# Fitting an antibody to a mixed polar and hydrophobic surface

The site considered here, on bacterial dTDP-4-dehydrorhamnose 3,5-epimerase, mixes acidic and amide side chains with hydrophobic ones across loops and short stretches of strand. A binder must cover the nonpolar surface while compensating any polar groups it removes from water.

Target sequence: MSKLVPKIISGGNYTDKRGQLEFYNEFNMSPIKRVYFTTHFDTNVTRAWQGHSIESRWFNCVKGSFIVKLVEIDDWENPSDNLKVYEYELSANKQEILYIPNGFANGFKALENNAKLMIMSNYGFNEIENDQIRFDQNNWAKWDKN

Starting antibody Fv: VH: QVQLQESGPGLVKPSETLSLTCTVSGFEVSHFNLHWVRQAPGKGLEWLGVINPEGRTRYNTPFTSRLTISVDTSKNQFSLKLSSVTAADTAVYYCARIAVMYFDHWGQGTLVTVSS VL: EIVLTQSPDFQSVTPKEKVTITCRASQSVEQFLHWYQQKPDQSPKLLIKHASTLASGIPSRFSGSGSGTDFTLTINSLEAEDAATYYCQQGFYSKWTFGQGTKLEIK

Predicted starting complex, target first:
């Protein structure tokens, strides 16, 4: 009965003189079938909007930081102009995994040069490849600082 | 009023390249996965391949060496080239757009005959 | 390669009767099985998406069911305009496939 909404899955860390251990002990990994990474060389690149009706995704920032924006798509052929925008800042300094349910479009932009995002999915390679619909970057949210 | 329309020569000689263009309106080619499907006379539907919004392609296995699908965003068109054709490539060719994992809009189809 | 096998290949039917067409997938495609209607000299037309959801504008006499490997298209009171060829299609795996088709004719 509960509607799935985006959420942060919090992890932790332990630091000593050798370095830092980062962990996500509350993350249920049983749905995960694929993982990959994307790097943005500078902060000028925006990737929006990437819609997935079937696929769920999990984002973790492994280097630098990203602004991530999400919208829940009401009509995949003709979405409303006026959809609620969920915003998240993901940083390598925080142990946070962003859960993105199916039915959402995502966009993201690096806030630092050479930022790296780990992307996980509940479907494997060669499964549901055509579960991707893009929308105009200028819909719903602004990505430029001005 | 999403529309797709195939165009190209209706007759192609054996060993030559079949070339078709799909002109679309009511949506941007860069926003959807776009497909080619064919149907030989009296036969069933055969999926040929797809191009995604990033320009990446996936082809049905028998066509991997002969098929090229490409997009021209400035003209809002996508195209099919099939090289080294034979009589077995005679078919009605459809361009189609998908929604979530199914074809929601089809072109009218164009018959291409491969003959001397 | 995922093979979709339809049954029957051909059926001659009387108006008002209930018609059932089946589609069996060689591996699970979950619910990502779709049905199309194609009349002579026309493009295919979507009838059922995601196994059981009726496409916009399609009469309620059409229905679909199933998941995994076994799927059914039902026409509950056949009308003359339903004479056509029907195809199932899987969209789960990256290389899409169609069933071989089921031709319905009206007696």
């Amino acid at each position: 009965m509960s509607k799935l909404v985006p959420k942060i899955i919090s992890g932790g860390n332990y630091t000593d003189k050798r370095g830092q251990l980062e962990f996500y002990n509350e993350f249920n990994m049983s749905p995960i079938k694929r993982v990959y990474f994307t790097t943005h060389f500078d902060t000028n690149v925006t990737r929006a909007w990437q819609g997935h009706s079937i696929e769920s995704r999990w984002f973790n920032c492994v280097k630098g930081s990203f602004i991530v924006k999400l919208v829940e798509i009401d009509d995949w052929e003709n979405p409303s102009d006026n959809l609620k925008v969920y915003e998240y800042e993901l940083s390598a300094n925080k142990q946070e995994i962003l859960y993105i349910p199916n039915g959402f479009a995502n966009g993201f932009k690096a806030l630092e040069n050479n930022a790296k995002l780990m992307i996980m999915s509940n479907y494997g390679f060669n499964e549901i490849e055509n579960d991707q619909i893009r929308f105009d970057q200028n819909n719903w949210a602004k990505w430029d600082k001005n | 009023q999403v529309q797709l329309q195939e165009s190209g020569p209706g007759l192609v000689k054996p060993s030559e390249t079949l070339s078709l263009t799909c002109t679309v309106s009511g949506f941007e080619v860069s926003h959807f996965n776009l497909h080619w499907v064919r149907q030989a006379p009296g036969k069933g539907l055969e999926w040929l391949g797809v191009i995604n919004p990033e320009g990446r392609t996936r082809y049905n296995t028998p066509f991997t060496s002969r098929l090229t699908i490409s997009v021209d965003t400035s003209k809002n068109q996508f195209s099919l080239k099939l090289s080294s054709v034979t009589a077995a490539d005679t078919a009605v060719y459809y361009c189609a757009r998908i929604a979530v994992m199914y074809f929601d809009h089809w072109g009218q189809g164009t018959l291409v005959t491969v003959s001397s | 390669e995922i093979v979709l096998t339809q049954s029957p290949d051909f059926q001659s039917v009387t108006p008002k009767e209930k018609v059932t067409i089946t589609c069996r997938a060689s591996q699970s495609v979950e619910q990502f099985l779709h049905w199309y209607q194609q009349k002579p000299d026309q493009s295919p037309k979507l009838l059922i998406k995601h196994a059981s959801t009726l496409a916009s504008g399609i009469p309620s006499r059409f229905s679909g069911s199933g998941s995994g490997t076994d799927f059914t298209l039902t026409i509950n009171s056949l009308e003359a305009e339903d004479a056509a060829t029907y195809y199932c299609q899987q969209g789960f795996y990256s290389k899409w496939t169609f069933g071989q088709g089921t031709k319905l004719e009206i007696k």

All structures and binding outcomes here are computed, not measured. Numbering is sequential along each chain. Binder residues are labelled VH or VL, and unlabelled residues belong to the target. Each round applies swaps to the running best, initially the starting design.

## Around target Q132 to D136 and I54

Round 1 combines VH V50I, VH E54D and VL F32Y. The original residues, respectively, graze target N130, hydrogen-bond to Q132 and rest against I54. With these swaps, predicted affinity falls. No reliable pose emerges, so the loss has no structural explanation.

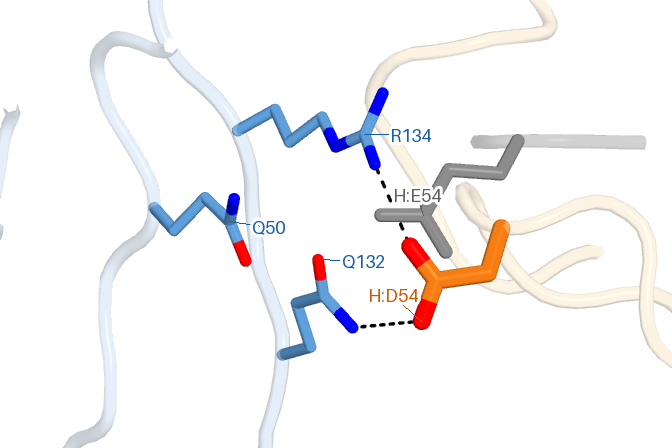
VH E54D is shown near target Q50, Q132 and R134, with the old side chain gray, the new one orange and target residues blue. Here and below, any dashes link polar atoms that lie close in one sampled model; the discussion ignores those that don't recur across predictions.

Round 2 pairs VH F32Y with VH R97L. The phenylalanine lies against target I133, and the arginine just reaches E77. The expectation is that the pair greatly weakens binding. The variant cannot be placed confidently. Removing a positive charge near E77 may hurt, but neither swap is tested alone.

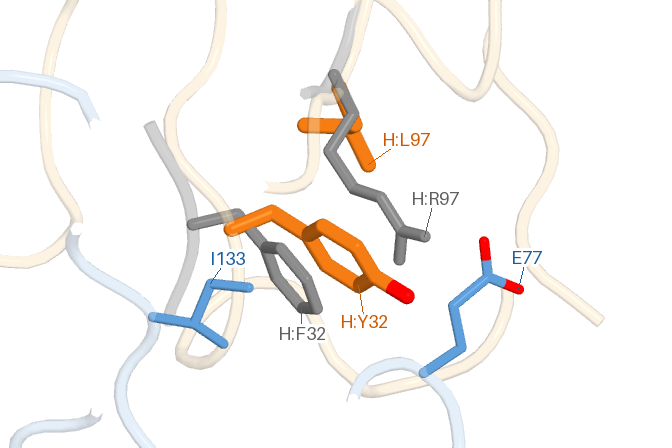
VH F32Y and VH R97L are laid onto the earlier design's pose beside target E77 and I133.

Round 3 makes VH S30T and VH H31I. The serine skims target R134, while the histidine pairs backbone to backbone with R134 and contacts R134, F135 and D136. This variant is dropped, with weaker predicted binding. Its placement is too uncertain to reveal why.

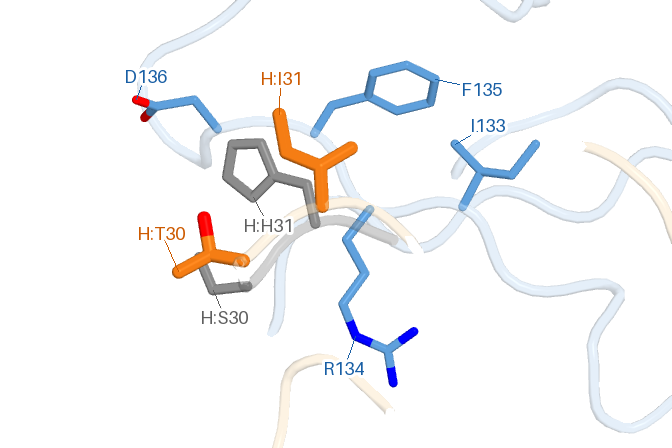
VH H31I and VH S30T appear with target I133, R134, F135 and D136.

Round 4 changes the rings touching target I133 and I54, through VH F32G and VL F32W respectively. Computed affinity falls sharply, and the starting design remains the running best. There is no dependable pose. Glycine removes a side chain and tryptophan enlarges one, so either could disturb the fit.

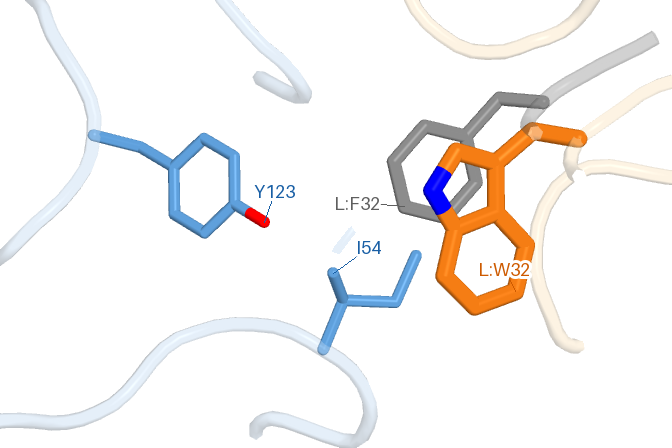
VL F32W is shown beside target I54 and Y123.

## Near target W76, E77 and D136

Round 5 introduces VH A99L and VL G91S. The alanine only brushes target N130 and I133, and the glycine has no lasting target contact. The prediction is that binding strengthens greatly, and both swaps enter the running best. VH L99 now meets W76, E77 and I133, while VL S91 still lacks a steady contact. Leucine plausibly fills space that alanine leaves empty, although an indirect contribution from the serine remains possible.

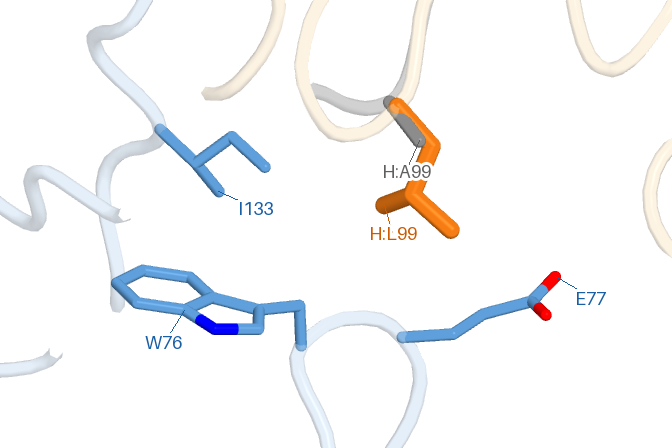
VH A99L is shown among target W76, E77 and I133.

Round 6 tests VH E28K alone, at a glutamate close to target D136. The variant is a keeper, predicted to bind better. The lysine forms a salt bridge with D136, so turning repulsion into attraction is the likely reason. Elsewhere, VH H31 gains a hydrogen bond to the R134 backbone, and N130 bonds to VH N33 and VL W96 in place of VH H35.

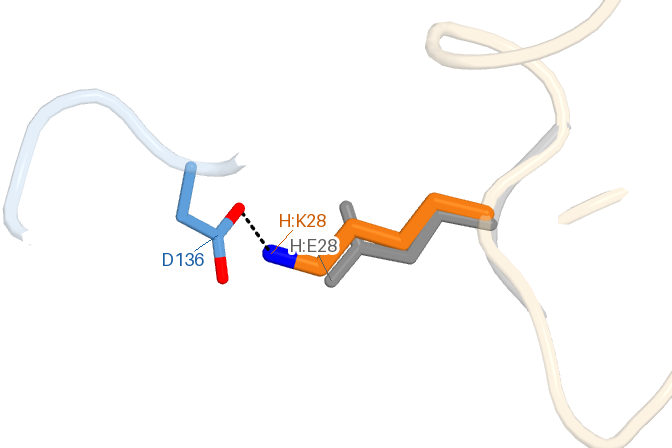
VH E28K is shown next to target D136.

## Along target I128 to F135

Round 7 brings VH H31W and VL F92R. The histidine covers target R134 to D136, while the phenylalanine contacts Y123, E127 and I128 and shares a backbone hydrogen bond with I128. Modelled affinity drops steeply. VH W31 holds only R134, VL R92 engages only E127, and the VH K28 salt bridge disappears. Lost packing at both sites probably contributes, in unknown shares.

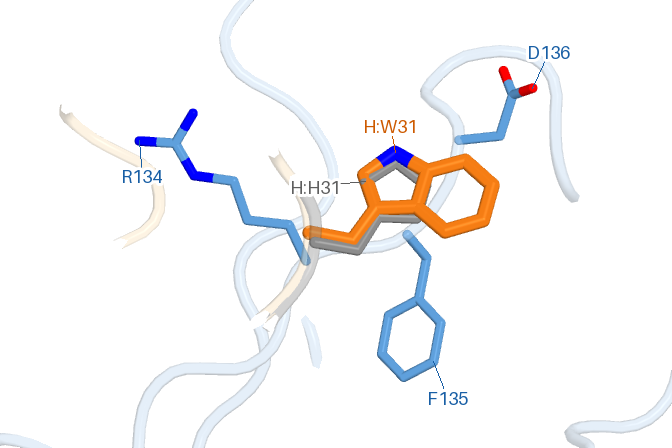
VH H31W appears alongside target R134, F135 and D136.

Round 8 combines VH F32Y, VH L99I and VL F32L. Beforehand, VH F32 touches target I133, VH L99 touches W76, E77 and I133, and VL F32 spans I54 and I128. These swaps are expected to weaken binding. Both VH replacements keep their partners, but VL L32 loses I128, and hydrogen bonds from VH N33 and VL W96 to N130 vanish. The smaller VL side chain may cover this patch less well.

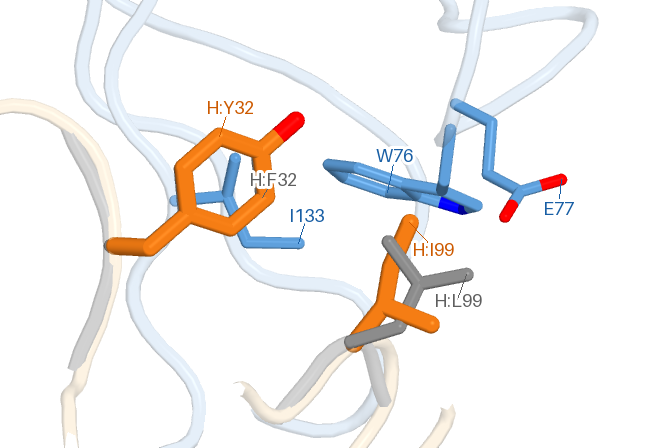
VH L99I and VH F32Y are shown with target W76, E77 and I133.

Round 9 makes VH H31Q, VH V50S and VH I98L. The histidine lies along target R134 to D136, the valine grazes N130, and the isoleucine presses against N130. The variant offers no predicted gain or loss and is not carried forward. VH Q31 retains the backbone pairing with R134 but loses the packing, and the other replacements preserve their N130 contacts. The VH K28 salt bridge also goes, so the contacts do not explain the even result.

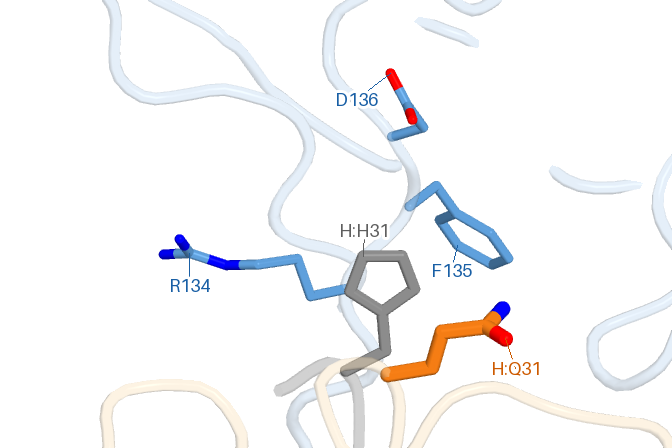
VH H31Q is shown against target R134, F135 and D136.

## Between target I54 and N130

Round 10 applies VH V100I, VH M101L and VL W96T. The valine contacts target S53, I54 and W76, the methionine contacts I128, N130 and D131, and the tryptophan touches and hydrogen-bonds to N130. Predicted affinity rises, and all three swaps join the running best. The new VH residues keep the same partners, while VL T96 has no stable target contact. VH H35 replaces VH N33 in bonding to N130, and VH P53 gains contact with Q132. A better local fit is plausible, but no single swap can be credited.

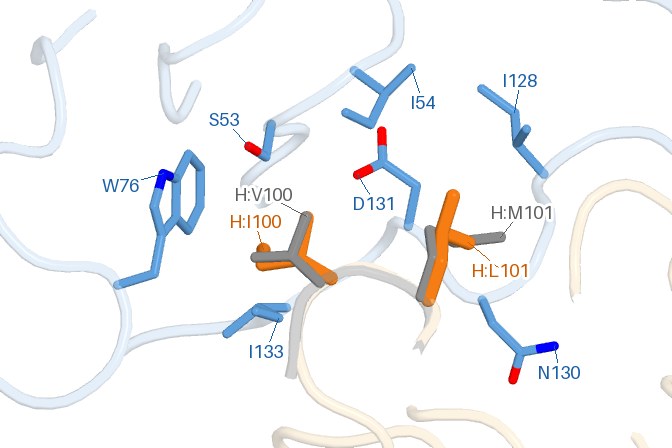
VH V100I and VH M101L appear among target S53, I54, W76, I128, N130 and D131.

## CDR-H2 and the polar residues opposite

Round 11 pairs VH H35L with VH P53R. The histidine hydrogen-bonds to target N130, and the proline sits against Q132 and R134. Binding is expected to become much weaker. VH L35 loses steady contact with the target. VH R53 bonds to Q50 and Q132 but brings positive charge close to R134. Repulsion and the missing histidine bond may outweigh the additions.

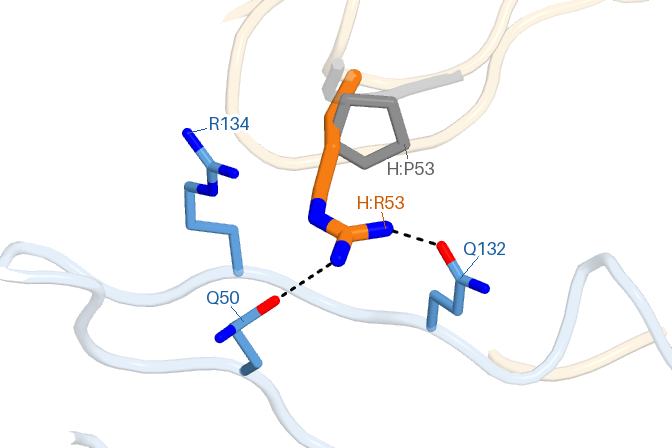
VH P53R is shown near target Q50, Q132 and R134.

Round 12 isolates VH E54D. The glutamate hydrogen-bonds to target Q132 and lies against R134, forming a salt bridge. This variant is about level in predicted binding, so the glutamate stays. The shorter aspartate keeps only the salt bridge, suggesting that charge matters more than reach here. It also hints that the other swaps account for round 1, though the background differs.

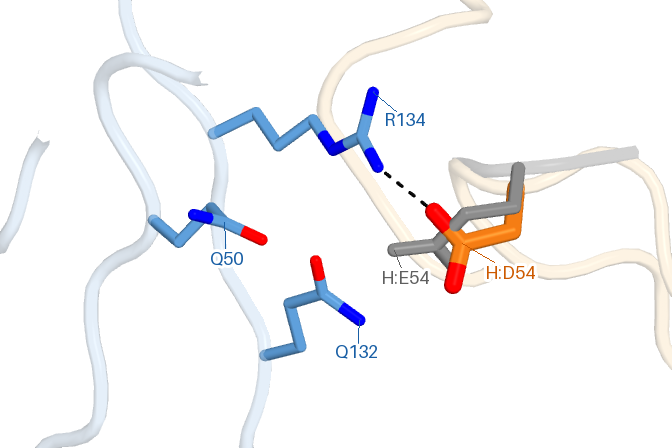
VH E54D appears with target Q50, Q132 and R134.

Round 13 combines VH E54S, VH R58N and VH L101H. The glutamate engages target Q132 and R134, the arginine bonds to N126 and pairs with E129, and the leucine contacts I128, N130 and D131. Computed affinity declines. VH S54 and VH N58 hardly reach the target, and both salt bridges are gone. New hydrogen bonds, from VH H101 to D131 and the N130 backbone and from VH N52 to E129, apparently fail to compensate.

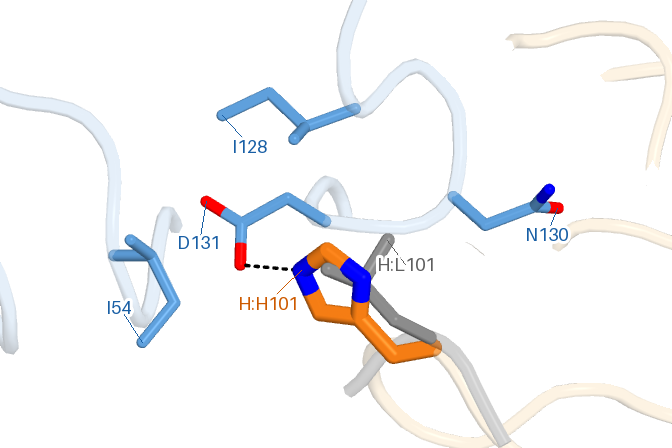
VH L101H is shown among target I54, I128, N130 and D131.

## Packing at target I54, W76 and F135

Round 14 makes VH L101F, VL F32L and VL Y93F. The leucine meets target I128, N130 and D131, the phenylalanine spans I54 and I128, and the tyrosine brushes N126. The prediction is weaker binding. VH F101 adds contact with I54, but VH I100 loses it, VL L32 only grazes it, and VL F93 stays peripheral. As in round 8, removing the VL F32 ring is a plausible cause, though it is not isolated.

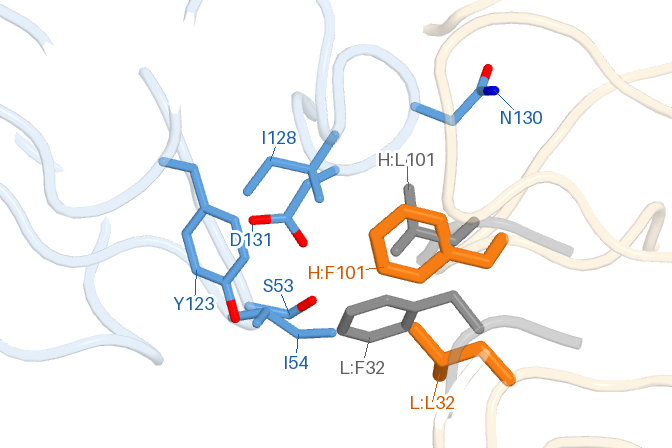
VH L101F and VL F32L appear with target I54, Y123, I128, N130 and D131.

Round 15 tests VH H31F. The histidine covers target R134 to D136 and hydrogen-bonds to D136 and the R134 backbone. The variant brings no clear predicted gain or loss, and histidine stays. Phenylalanine preserves the packing and backbone pairing, which suggests that the side-chain hydrogen bonds add little.

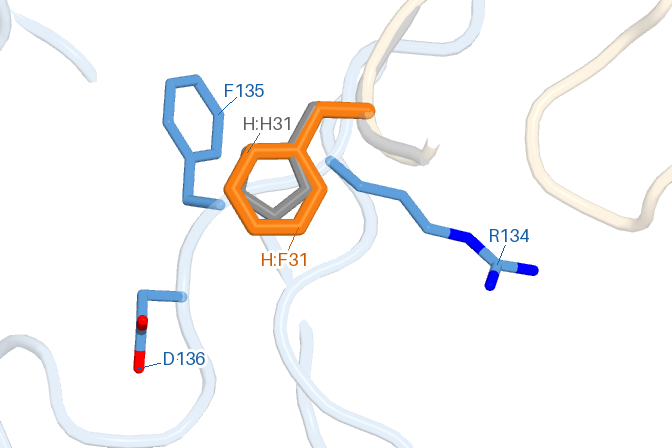
VH H31F is shown beside target R134, F135 and D136.

Round 16 tests VH I100R, where isoleucine touches target S53, I54 and W76. Modelled affinity holds roughly steady, leaving the running best unchanged. Arginine keeps S53 and W76 and adds a hydrogen bond to S53, while VH L101 picks up I54. Its long aliphatic stem may stand in for isoleucine.

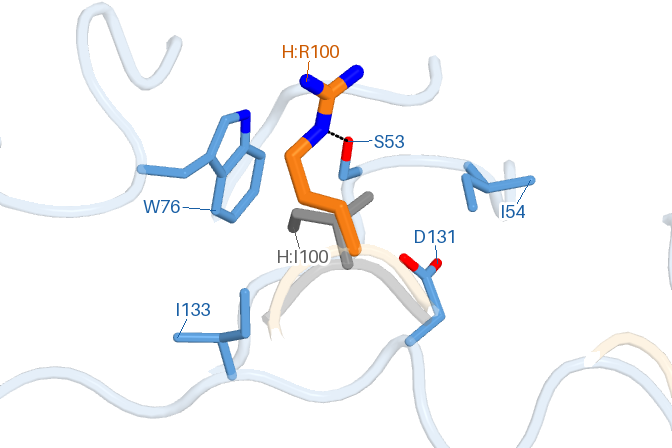
VH I100R appears among target S53, I54, W76, D131 and I133.

## What this target wants from a binder

The overall best is the round 10 design, predicted to bind far better than the start and modelled with a confident interface. It carries VH E28K, VH A99L, VH V100I, VH M101L, VL G91S and VL W96T.

Final sequence: VH: QVQLQESGPGLVKPSETLSLTCTVSGFKVSHFNLHWVRQAPGKGLEWLGVINPEGRTRYNTPFTSRLTISVDTSKNQFSLKLSSVTAADTAVYYCARILILYFDHWGQGTLVTVSS VL: EIVLTQSPDFQSVTPKEKVTITCRASQSVEQFLHWYQQKPDQSPKLLIKHASTLASGIPSRFSGSGSGTDFTLTINSLEAEDAATYYCQQSFYSKTTFGQGTKLEIK

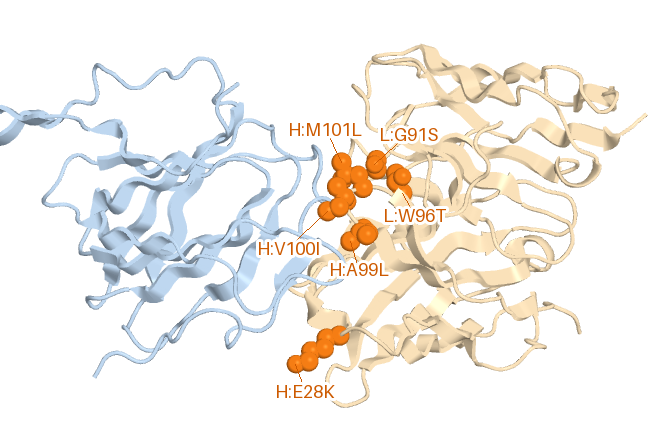
The final complex shows the target in pale blue, the binder in pale orange and side chains differing from the start as orange spheres.

The predictions favor hydrophobic coverage by CDR-H3: leucine at VH 99 against target W76, isoleucine at VH 100 across S53, I54 and W76, and leucine at VH 101 against I128, N130 and D131. VH 100 also tolerates arginine. Phenylalanines at VH 32, VL 32 and VL 92 extend this coverage, although the evidence for them comes from combined swaps.

Around that core, the predictions favor complementary charges: lysine at VH 28 for target D136, either acid at VH 54 for R134, and arginines at VH 58 and VH 97 for E129 and E77. VH H35 supplies a hydrogen bond to N130. Backbone pairing at VH 31, VL 92 and VL 94 completes the interface, with VH 31 accepting histidine or phenylalanine, and glutamine in one combination.

The clearest thing to avoid is an acid facing target D136. More tentatively, the predictions disfavor positive charge beside R134, stripping away several salt bridges together, and shrinking the ring that spans I54 and I128.